# Designing an antibody against a Kordiimonas Hpt domain

The target is an Hpt domain-containing protein from Kordiimonas, possibly just one domain of it.

Target sequence: MSDEDDFAYANDPELIEQFVNWTTEAVEELKTIVSNLAGDEVSTGDAAVRIYDLAHNIKGMGSSFDFPLMTDAGNSLCVYIKNLSGDQPVTQRVVDAHVKVFEVVLTHKIQGSGGEKGDAIRKRLAAIISET

Starting antibody Fv, with heavy (H:) and light (L:) chains each numbered sequentially: VH: EVQLQQSGAELVKPGASVKLSCKASGYTFTKYSMHWVKQRPGRGLEWIGRIFPGSGNTKYNLKFKSKATLTVDKPSSTAYMQLSSLTSEDSAVYYCARLDFGPGLYLLYWGQGTTLTVSS VL: QAVVTQESALTTSPGETVTLTCRSSTGLEKHSLFLNWVQEKPRHLFTGLIGGASNRVPGVPARFSGSLIGNKAALTITGAQTEDEAIYFCALYINTQLVFGGGTKLTVL

This is the structural model for those sequences.
Amino acid sequence: MSDEDDFAYANDPELIEQFVNWTTEAVEELKTIVSNLAGDEVSTGDAAVRIYDLAHNIKGMGSSFDFPLMTDAGNSLCVYIKNLSGDQPVTQRVVDAHVKVFEVVLTHKIQGSGGEKGDAIRKRLAAIISET
Amino acid sequence: EVQLQQSGAELVKPGASVKLSCKASGYTFTKYSMHWVKQRPGRGLEWIGRIFPGSGNTKYNLKFKSKATLTVDKPSSTAYMQLSSLTSEDSAVYYCARLDFGPGLYLLYWGQGTTLTVSS
Amino acid sequence: QAVVTQESALTTSPGETVTLTCRSSTGLEKHSLFLNWVQEKPRHLFTGLIGGASNRVPGVPARFSGSLIGNKAALTITGAQTEDEAIYFCALYINTQLVFGGGTKLTVL
Repeated sequence: MSDEDDFAYANDPELIEQFVNWTTEAVEELKTIVSNLAGDEVSTGDAAVRIYDLAHNIKGMGSSFDFPLMTDAGNSLCVYIKNLSGDQPVTQRVVDAHVKVFEVVLTHKIQGSGGEKGDAIRKRLAAIISET
Repeated sequence: EVQLQQSGAELVKPGASVKLSCKASGYTFTKYSMHWVKQRPGRGLEWIGRIFPGSGNTKYNLKFKSKATLTVDKPSSTAYMQLSSLTSEDSAVYYCARLDFGPGLYLLYWGQGTTLTVSS
Repeated sequence: QAVVTQESALTTSPGETVTLTCRSSTGLEKHSLFLNWVQEKPRHLFTGLIGGASNRVPGVPARFSGSLIGNKAALTITGAQTEDEAIYFCALYINTQLVFGGGTKLTVL
């Protein structure tokens, strides 16, 4: 292999590590936002905006680093927020379910489609959204 | 506060080597790659290479592979660039910069630059 | 091997909207996460402005915005101010290399 590596971003372990580190911090922020909703410290409108921004960034980056499950879960959360009317509250249960998916994918570094685990995760996310 | 403090100006003779330093503070040194950039008047910016201090892994612009050697000293949070077999073409201002991630990549924090003059 | 091209100089006036462009010989859309804008002010003062083609660094004034379509990235300053006089570089991380454009000198008169 020449010194002019032409590998995709998903083949650079150091960029993958930086992506994982950033995404972990984003997930911790999501958890904090949800905790503050329970405590009445952040308006539901402000929370929805920030949750959407974090989810949108996760969605945008996941596939570039060979984490399509992160993209799928990020998109699912974006769609949920987008479908709220202007005065509807963000449901903590829905956000928590997406956070758990993000955490599983990051902890186990599930890259690619994720096989049966990935399929089960996608079905669970669809079920969670349909129940709201 | 993130700071990158670079070593002072160097005046060296052709054929010599020089080692430039970049001391990082205000963040976990091993979590971010450090990049080195060359600036000559009227010639813009040239990327030299990067080092990831956690692993010591390096990548170089092919143009600089035989010219530059990047190292780090983790205890002092300092990145180094050695430039060898100096010529007048190496006279420039050299910067270290931290590559930030999220979302996307960008060079948020830069050192103040080190001026290198290669003169006989 | 990518070549990144910018205007060498642009002139604007306070309050006007100015757009700086950045083009790549190899297209930009699939590399949008890795396109960024950097400002150089006098005495070698470099500051990141935009990452991921459109994401403003915290603390950067809202008048700065970034966009990317096809092989063209743009930095738009809506309501330019005299302090915006600087050199602006776009940079692209591609194939494990950072590639800089030649820089655009913006004059605000």

All structures and binding effects here are model predictions, and experiments might show something different.

## Step 1

What happens when H:K31R in CDR-H1 is paired with H:Y106R in CDR-H3? Predicted binding is reduced, so the starting antibody remains the working design.

H:K31 only grazes target residues Q18 and E25 (target residues carry no prefix). Arginine adds a backbone hydrogen bond to Q18 and a salt bridge with E25, while H:106 makes no lasting contact either way. These contacts do not explain the loss.

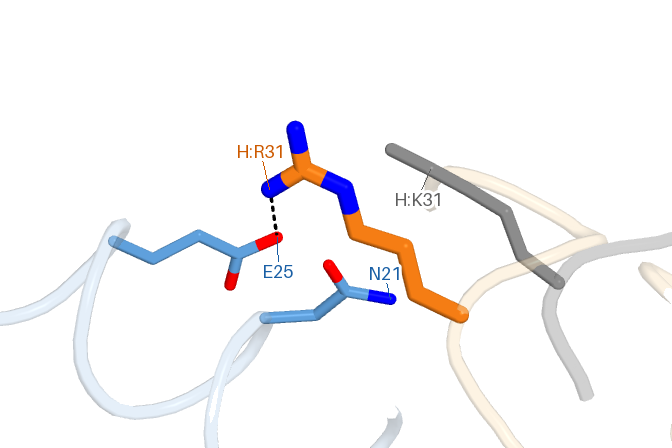
H:K31R near N21 and E25, with the old side chain gray, the new one orange and target residues blue. These views use one predicted model apiece and draw its polar contacts as dashes; only those that persist from model to model count as bonds in the text.

## Step 2

How does the antibody fare with H:S55N in CDR-H2 and L:L33P in CDR-L1? Predicted binding is greatly improved, and both substitutions enter the working design.

Asparagine keeps serine's hydrogen bond to E14. Proline lies against Y9, whereas leucine lay against M61. The pose shifts: H:K31 gains packing and a backbone hydrogen bond with N21, and H:Y32 meets Q18. Meanwhile, L:F34 leaves Y9 and F65, and L:Y93 loses its backbone hydrogen bond to Y9. The rigid proline may favor this seating, but neither substitution is tested alone.

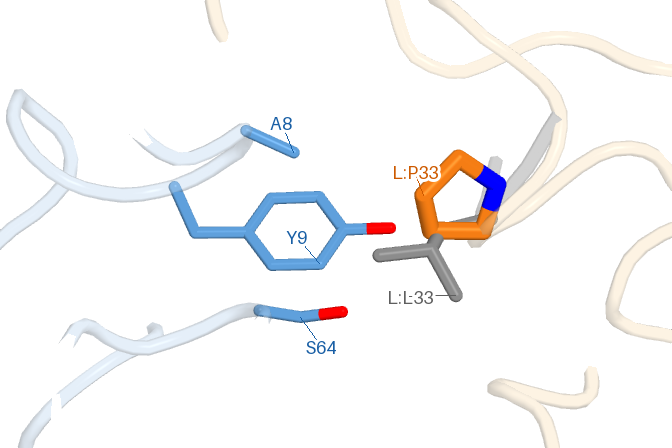
L:L33P near A8, Y9 and S64, with the old binder laid onto the new pose.

## Step 3

What does H:K31H do on its own? It is predicted to be helpful and is carried forward.

Histidine keeps both interactions with N21 and adds packing and a hydrogen bond with E25, although L:P33 stops packing against Y9. Its compact polar ring probably fits between these two helical residues better than flexible lysine does.

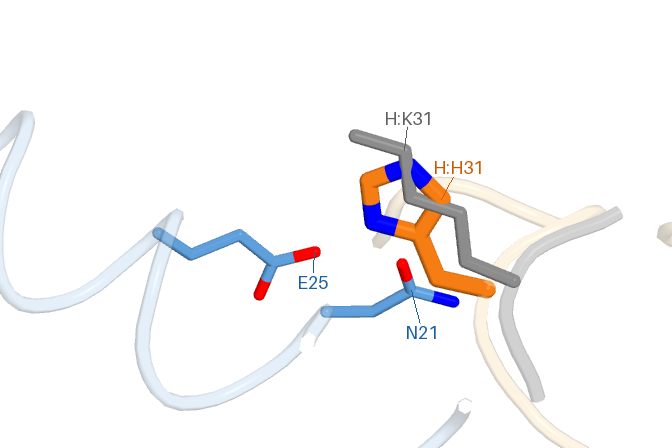
H:K31H beside N21 and E25.

## Step 4

Does it matter if H:L105I in CDR-H3 and L:L28A in CDR-L1 are made together? The pair is predicted to be harmless, but is not adopted.

Leucine at H:105 touches Y9 and L15. Isoleucine keeps Y9 and trades L15 for M61 and F65, while H:F101 picks up L15 and L:P33 returns to Y9. One set of hydrophobic contacts seems to replace another. L:28 has no stable target contact before or after.

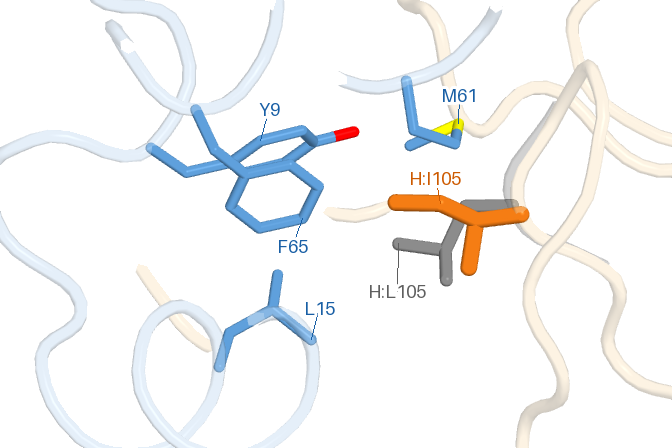
H:L105I among Y9, L15, M61 and F65.

## Step 5

What comes of enlarging a CDR-H2 ring with H:F52W? Predicted binding is reduced, and phenylalanine stays.

H:F52 rests on E14, E17 and Q18. Tryptophan keeps only the last two, and both H:N55 and H:N57 lose their hydrogen bonds to E14. The larger ring may disturb the loop's fit around that glutamate, a cost that new packing elsewhere apparently cannot repay.

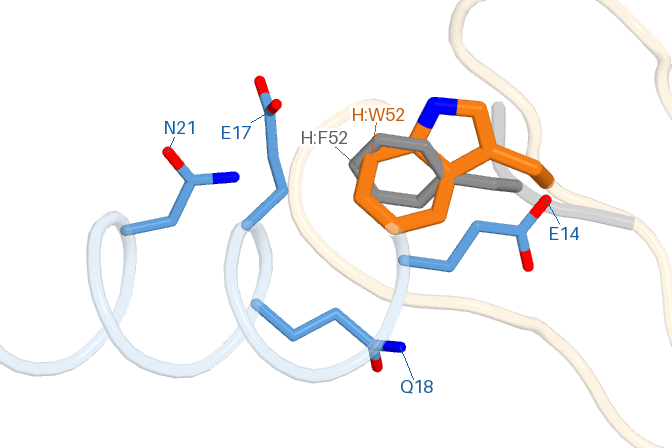
H:F52W with E14, E17, Q18 and N21.

## Step 6

What about H:Y32N, which puts a small amide in CDR-H1? This is predicted to be very harmful, so tyrosine is retained.

H:Y32 spans Q18, W22 and E25 and hydrogen-bonds to E25. Asparagine merely brushes Q18. Although it can form hydrogen bonds, it seems too short to replace either the ring's surface or the hydroxyl's reach.

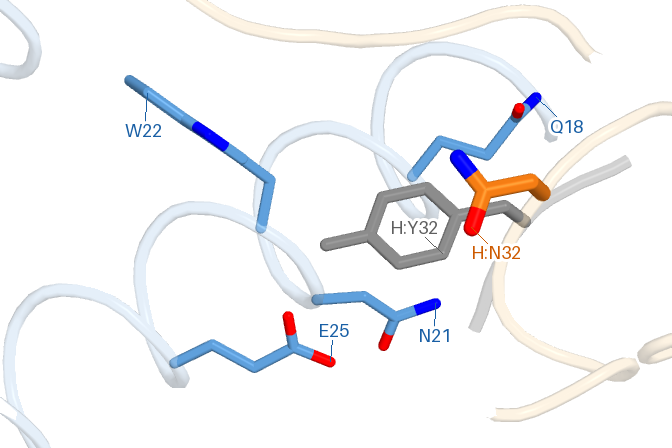
H:Y32N with Q18, N21, W22 and E25.

## Step 7

Where does H:F52R lead when combined with L:Y93S in CDR-L3? Predicted binding is sharply reduced, and both are discarded.

The antibody takes a different pose. Arginine leaves phenylalanine's site to form a salt bridge with E25 and touch E28. L:Y93 packs against Y9 and L15 and hydrogen-bonds to D12, whereas serine ends up against W22. Removing two aromatic anchors probably undermines the earlier pose, though their shares cannot be separated.

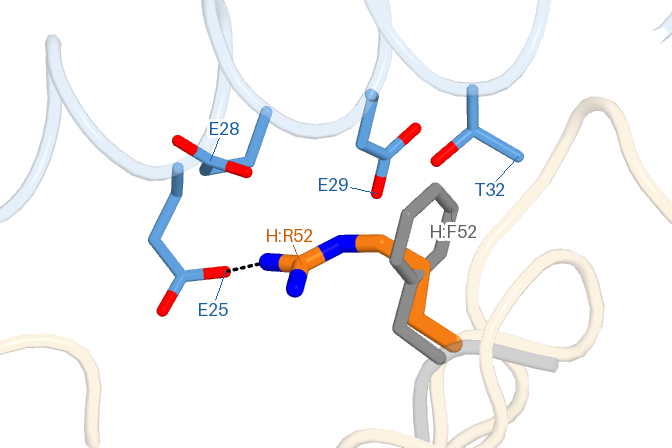
H:F52R near E25, E28, E29 and T32, with the old binder laid onto the new pose.

## Step 8

What is the effect of removing a CDR-H1 side chain with H:S33G? Predicted binding is essentially unchanged, and the working design keeps serine.

Serine hydrogen-bonds to Q18 through both backbone and side chain. Glycine preserves the backbone bond, while neighboring H:Y32 stops packing on Q18. The hydroxyl therefore appears dispensable.

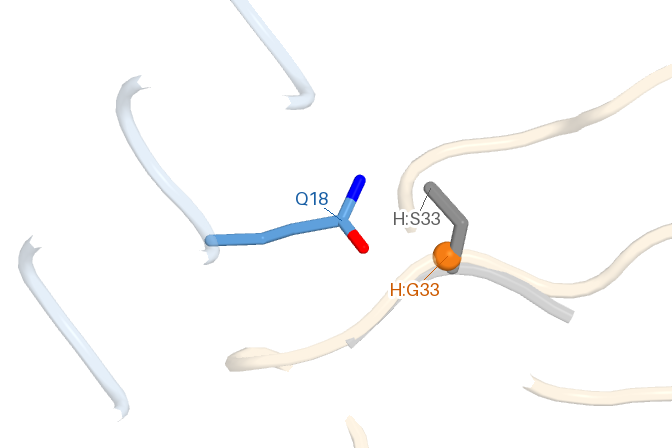
H:S33G beside Q18.

## Step 9

How does a charge reversal in CDR-H2, H:R50D, play out? It is predicted to be harmless, though it is not kept.

Arginine packs against E14 and forms a salt bridge with it, whereas aspartate has no persistent target contact. Elsewhere, H:K59 forms a salt bridge with D12, H:P103 meets H56 and L:P33 meets Y9. These gains may compensate, or the original bridge may contribute little.

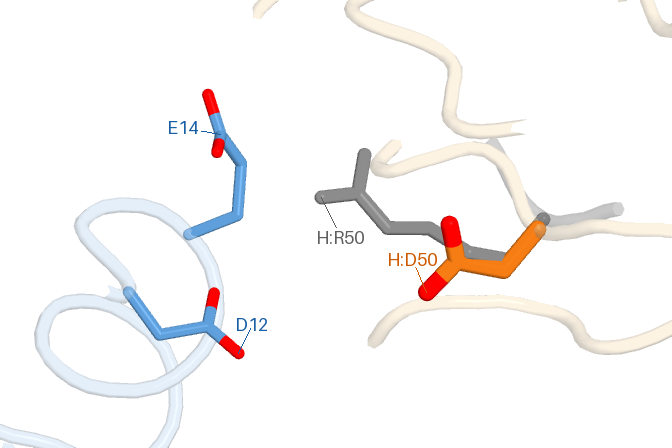
H:R50D near D12 and E14.

## Step 10

Does adding a ring to CDR-H1 with H:T28Y make a difference? Predicted binding is about unchanged, so threonine remains.

Tyrosine turns a glancing contact with E25 into packing, while H:F101 gains M61 and L:P33 gains Y9. With H:H31 and H:Y32 already engaging E25, another partner may have little to add.

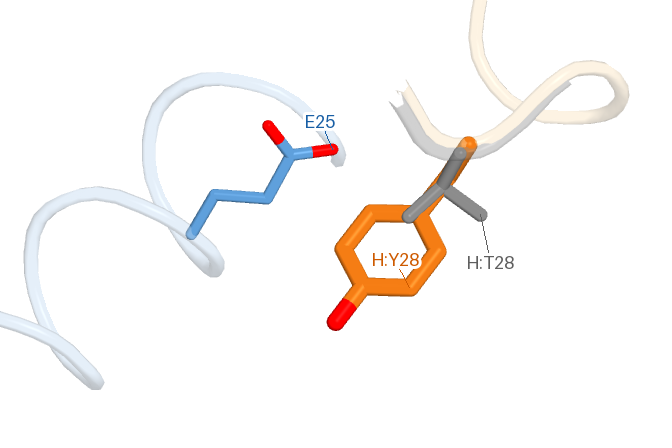
H:T28Y beside E25.

## Step 11

What follows from H:R50Y together with H:L99F in CDR-H3? The combination is predicted to be harmless and leaves the working design as it is.

Tyrosine still packs against E14, with a hydrogen bond replacing the salt bridge. H:L99 scarcely reaches L15, and phenylalanine finds no steady partner. H:F101 gains L15 and M61, while H:L105 and L:Y93 lose Y9. As in step 9, a positive charge at H:50 looks optional.

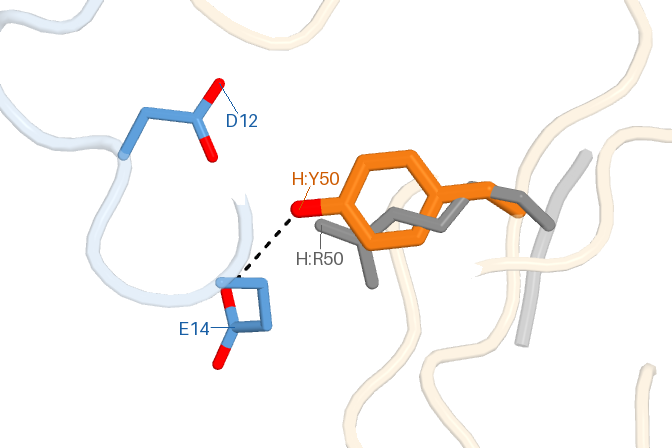
H:R50Y near D12 and E14.

## Step 12

And H:F52K with H:L105V? Predicted binding is greatly reduced, and neither is carried forward.

Lysine exchanges the ring's packing for a salt bridge with E17, and valine touches F65 instead of Y9 and L15. The pose shifts, and H:N55 and H:N57 lose their hydrogen bonds to E14, although H:S33 gains one. The same two bonds disappear in step 5, suggesting that H:F52 supports them, but valine may also contribute to the decline.

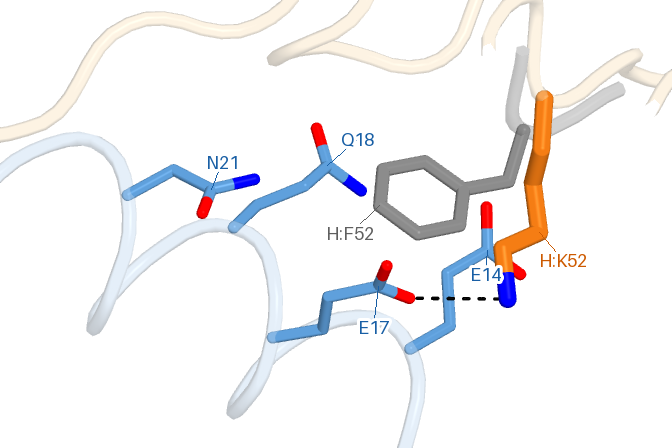
H:F52K with E14, E17, Q18 and N21.

## Step 13

How does H:S33D fare alongside L:Y93T? Together they are predicted to be strongly harmful, and both are dropped.

Aspartate keeps both hydrogen bonds to Q18 and adds packing, while H:Y32 loses its contact there. Threonine touches Y9 and bonds to it through the backbone, but gives up tyrosine's contacts with L15 and D12. L:T96 also leaves D12. The missing ring, the added negative charge near an acidic helix, or both could be responsible.

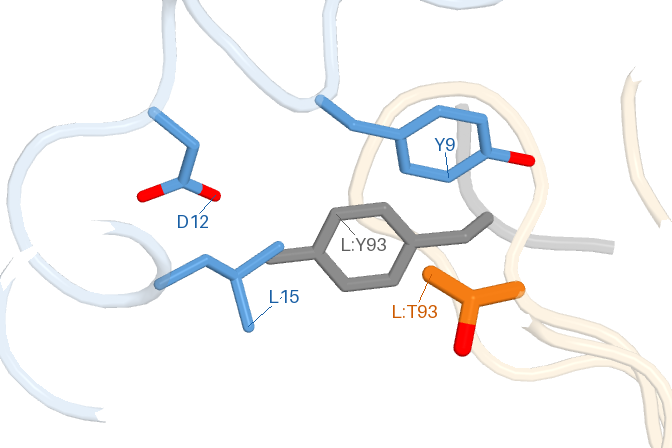
L:Y93T with Y9, D12 and L15.

## Step 14

What results from pairing H:H31T with H:L105F? Predicted binding is much reduced, so the working design stands.

Threonine holds N21 but loses histidine's contacts with E25, and H:Y32 stops packing against E25 too. Phenylalanine at H:105 meets M61 and F65 instead of Y9 and L15. A looser hold on E25 would fit step 3, but the bulkier CDR-H3 residue may share the blame.

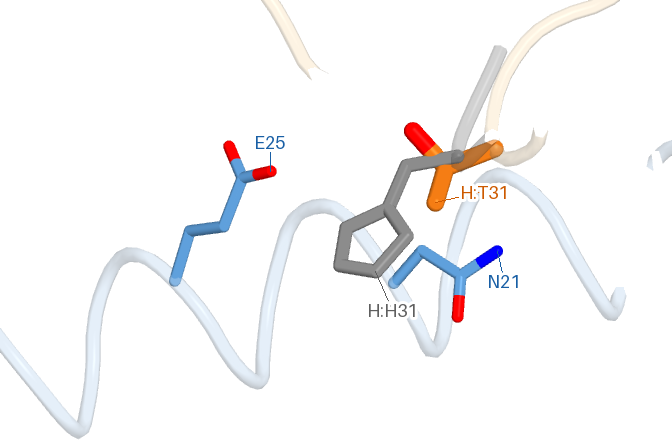
H:H31T beside N21 and E25.

## What the predictions favor

The best design is the one from step 3, carrying H:S55N, L:L33P and H:K31H. Its interface is confidently modelled, and its predicted binding is greatly improved over the start.

Final sequence: VH: EVQLQQSGAELVKPGASVKLSCKASGYTFTHYSMHWVKQRPGRGLEWIGRIFPGNGNTKYNLKFKSKATLTVDKPSSTAYMQLSSLTSEDSAVYYCARLDFGPGLYLLYWGQGTTLTVSS VL: QAVVTQESALTTSPGETVTLTCRSSTGLEKHSPFLNWVQEKPRHLFTGLIGGASNRVPGVPARFSGSLIGNKAALTITGAQTEDEAIYFCALYINTQLVFGGGTKLTVL

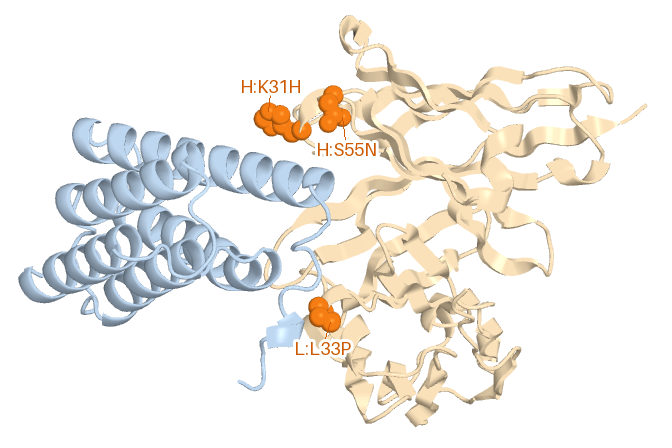
The whole final complex, with the target pale blue, the binder pale orange and side chains that differ from the start as orange spheres.

Along the target helix from E14 to E25, the predictions favor well-fitted rings and hydrogen-bonding groups. Single substitutions give the clearest support: histidine at H:31 for N21 and E25, tyrosine at H:32 for Q18, W22 and E25, and phenylalanine at H:52 for E14, E17 and Q18. The amides of H:N55 and H:N57 hold E14, and the backbone of H:33 holds Q18.

The hydrophobic surface is covered by H:F101, on F19, W22 and F65, and by H:L105, on Y9 and L15, where isoleucine also seems acceptable. L:P33 sits at A8 and Y9, while L:Y93 spans Y9, D12 and L15. Evidence for these choices is less direct, since H:F101 is never varied and the others change only in pairs.

The predictions argue against shrinking H:Y32 to asparagine or enlarging H:F52 to tryptophan. Paired substitutions also caution against charge at H:52, aspartate at H:33, small residues at L:93, and valine or phenylalanine at H:105. H:28 and H:50 are more forgiving. Although this surface is acidic, the predictions favor keeping the fitted rings over trading them for salt bridges.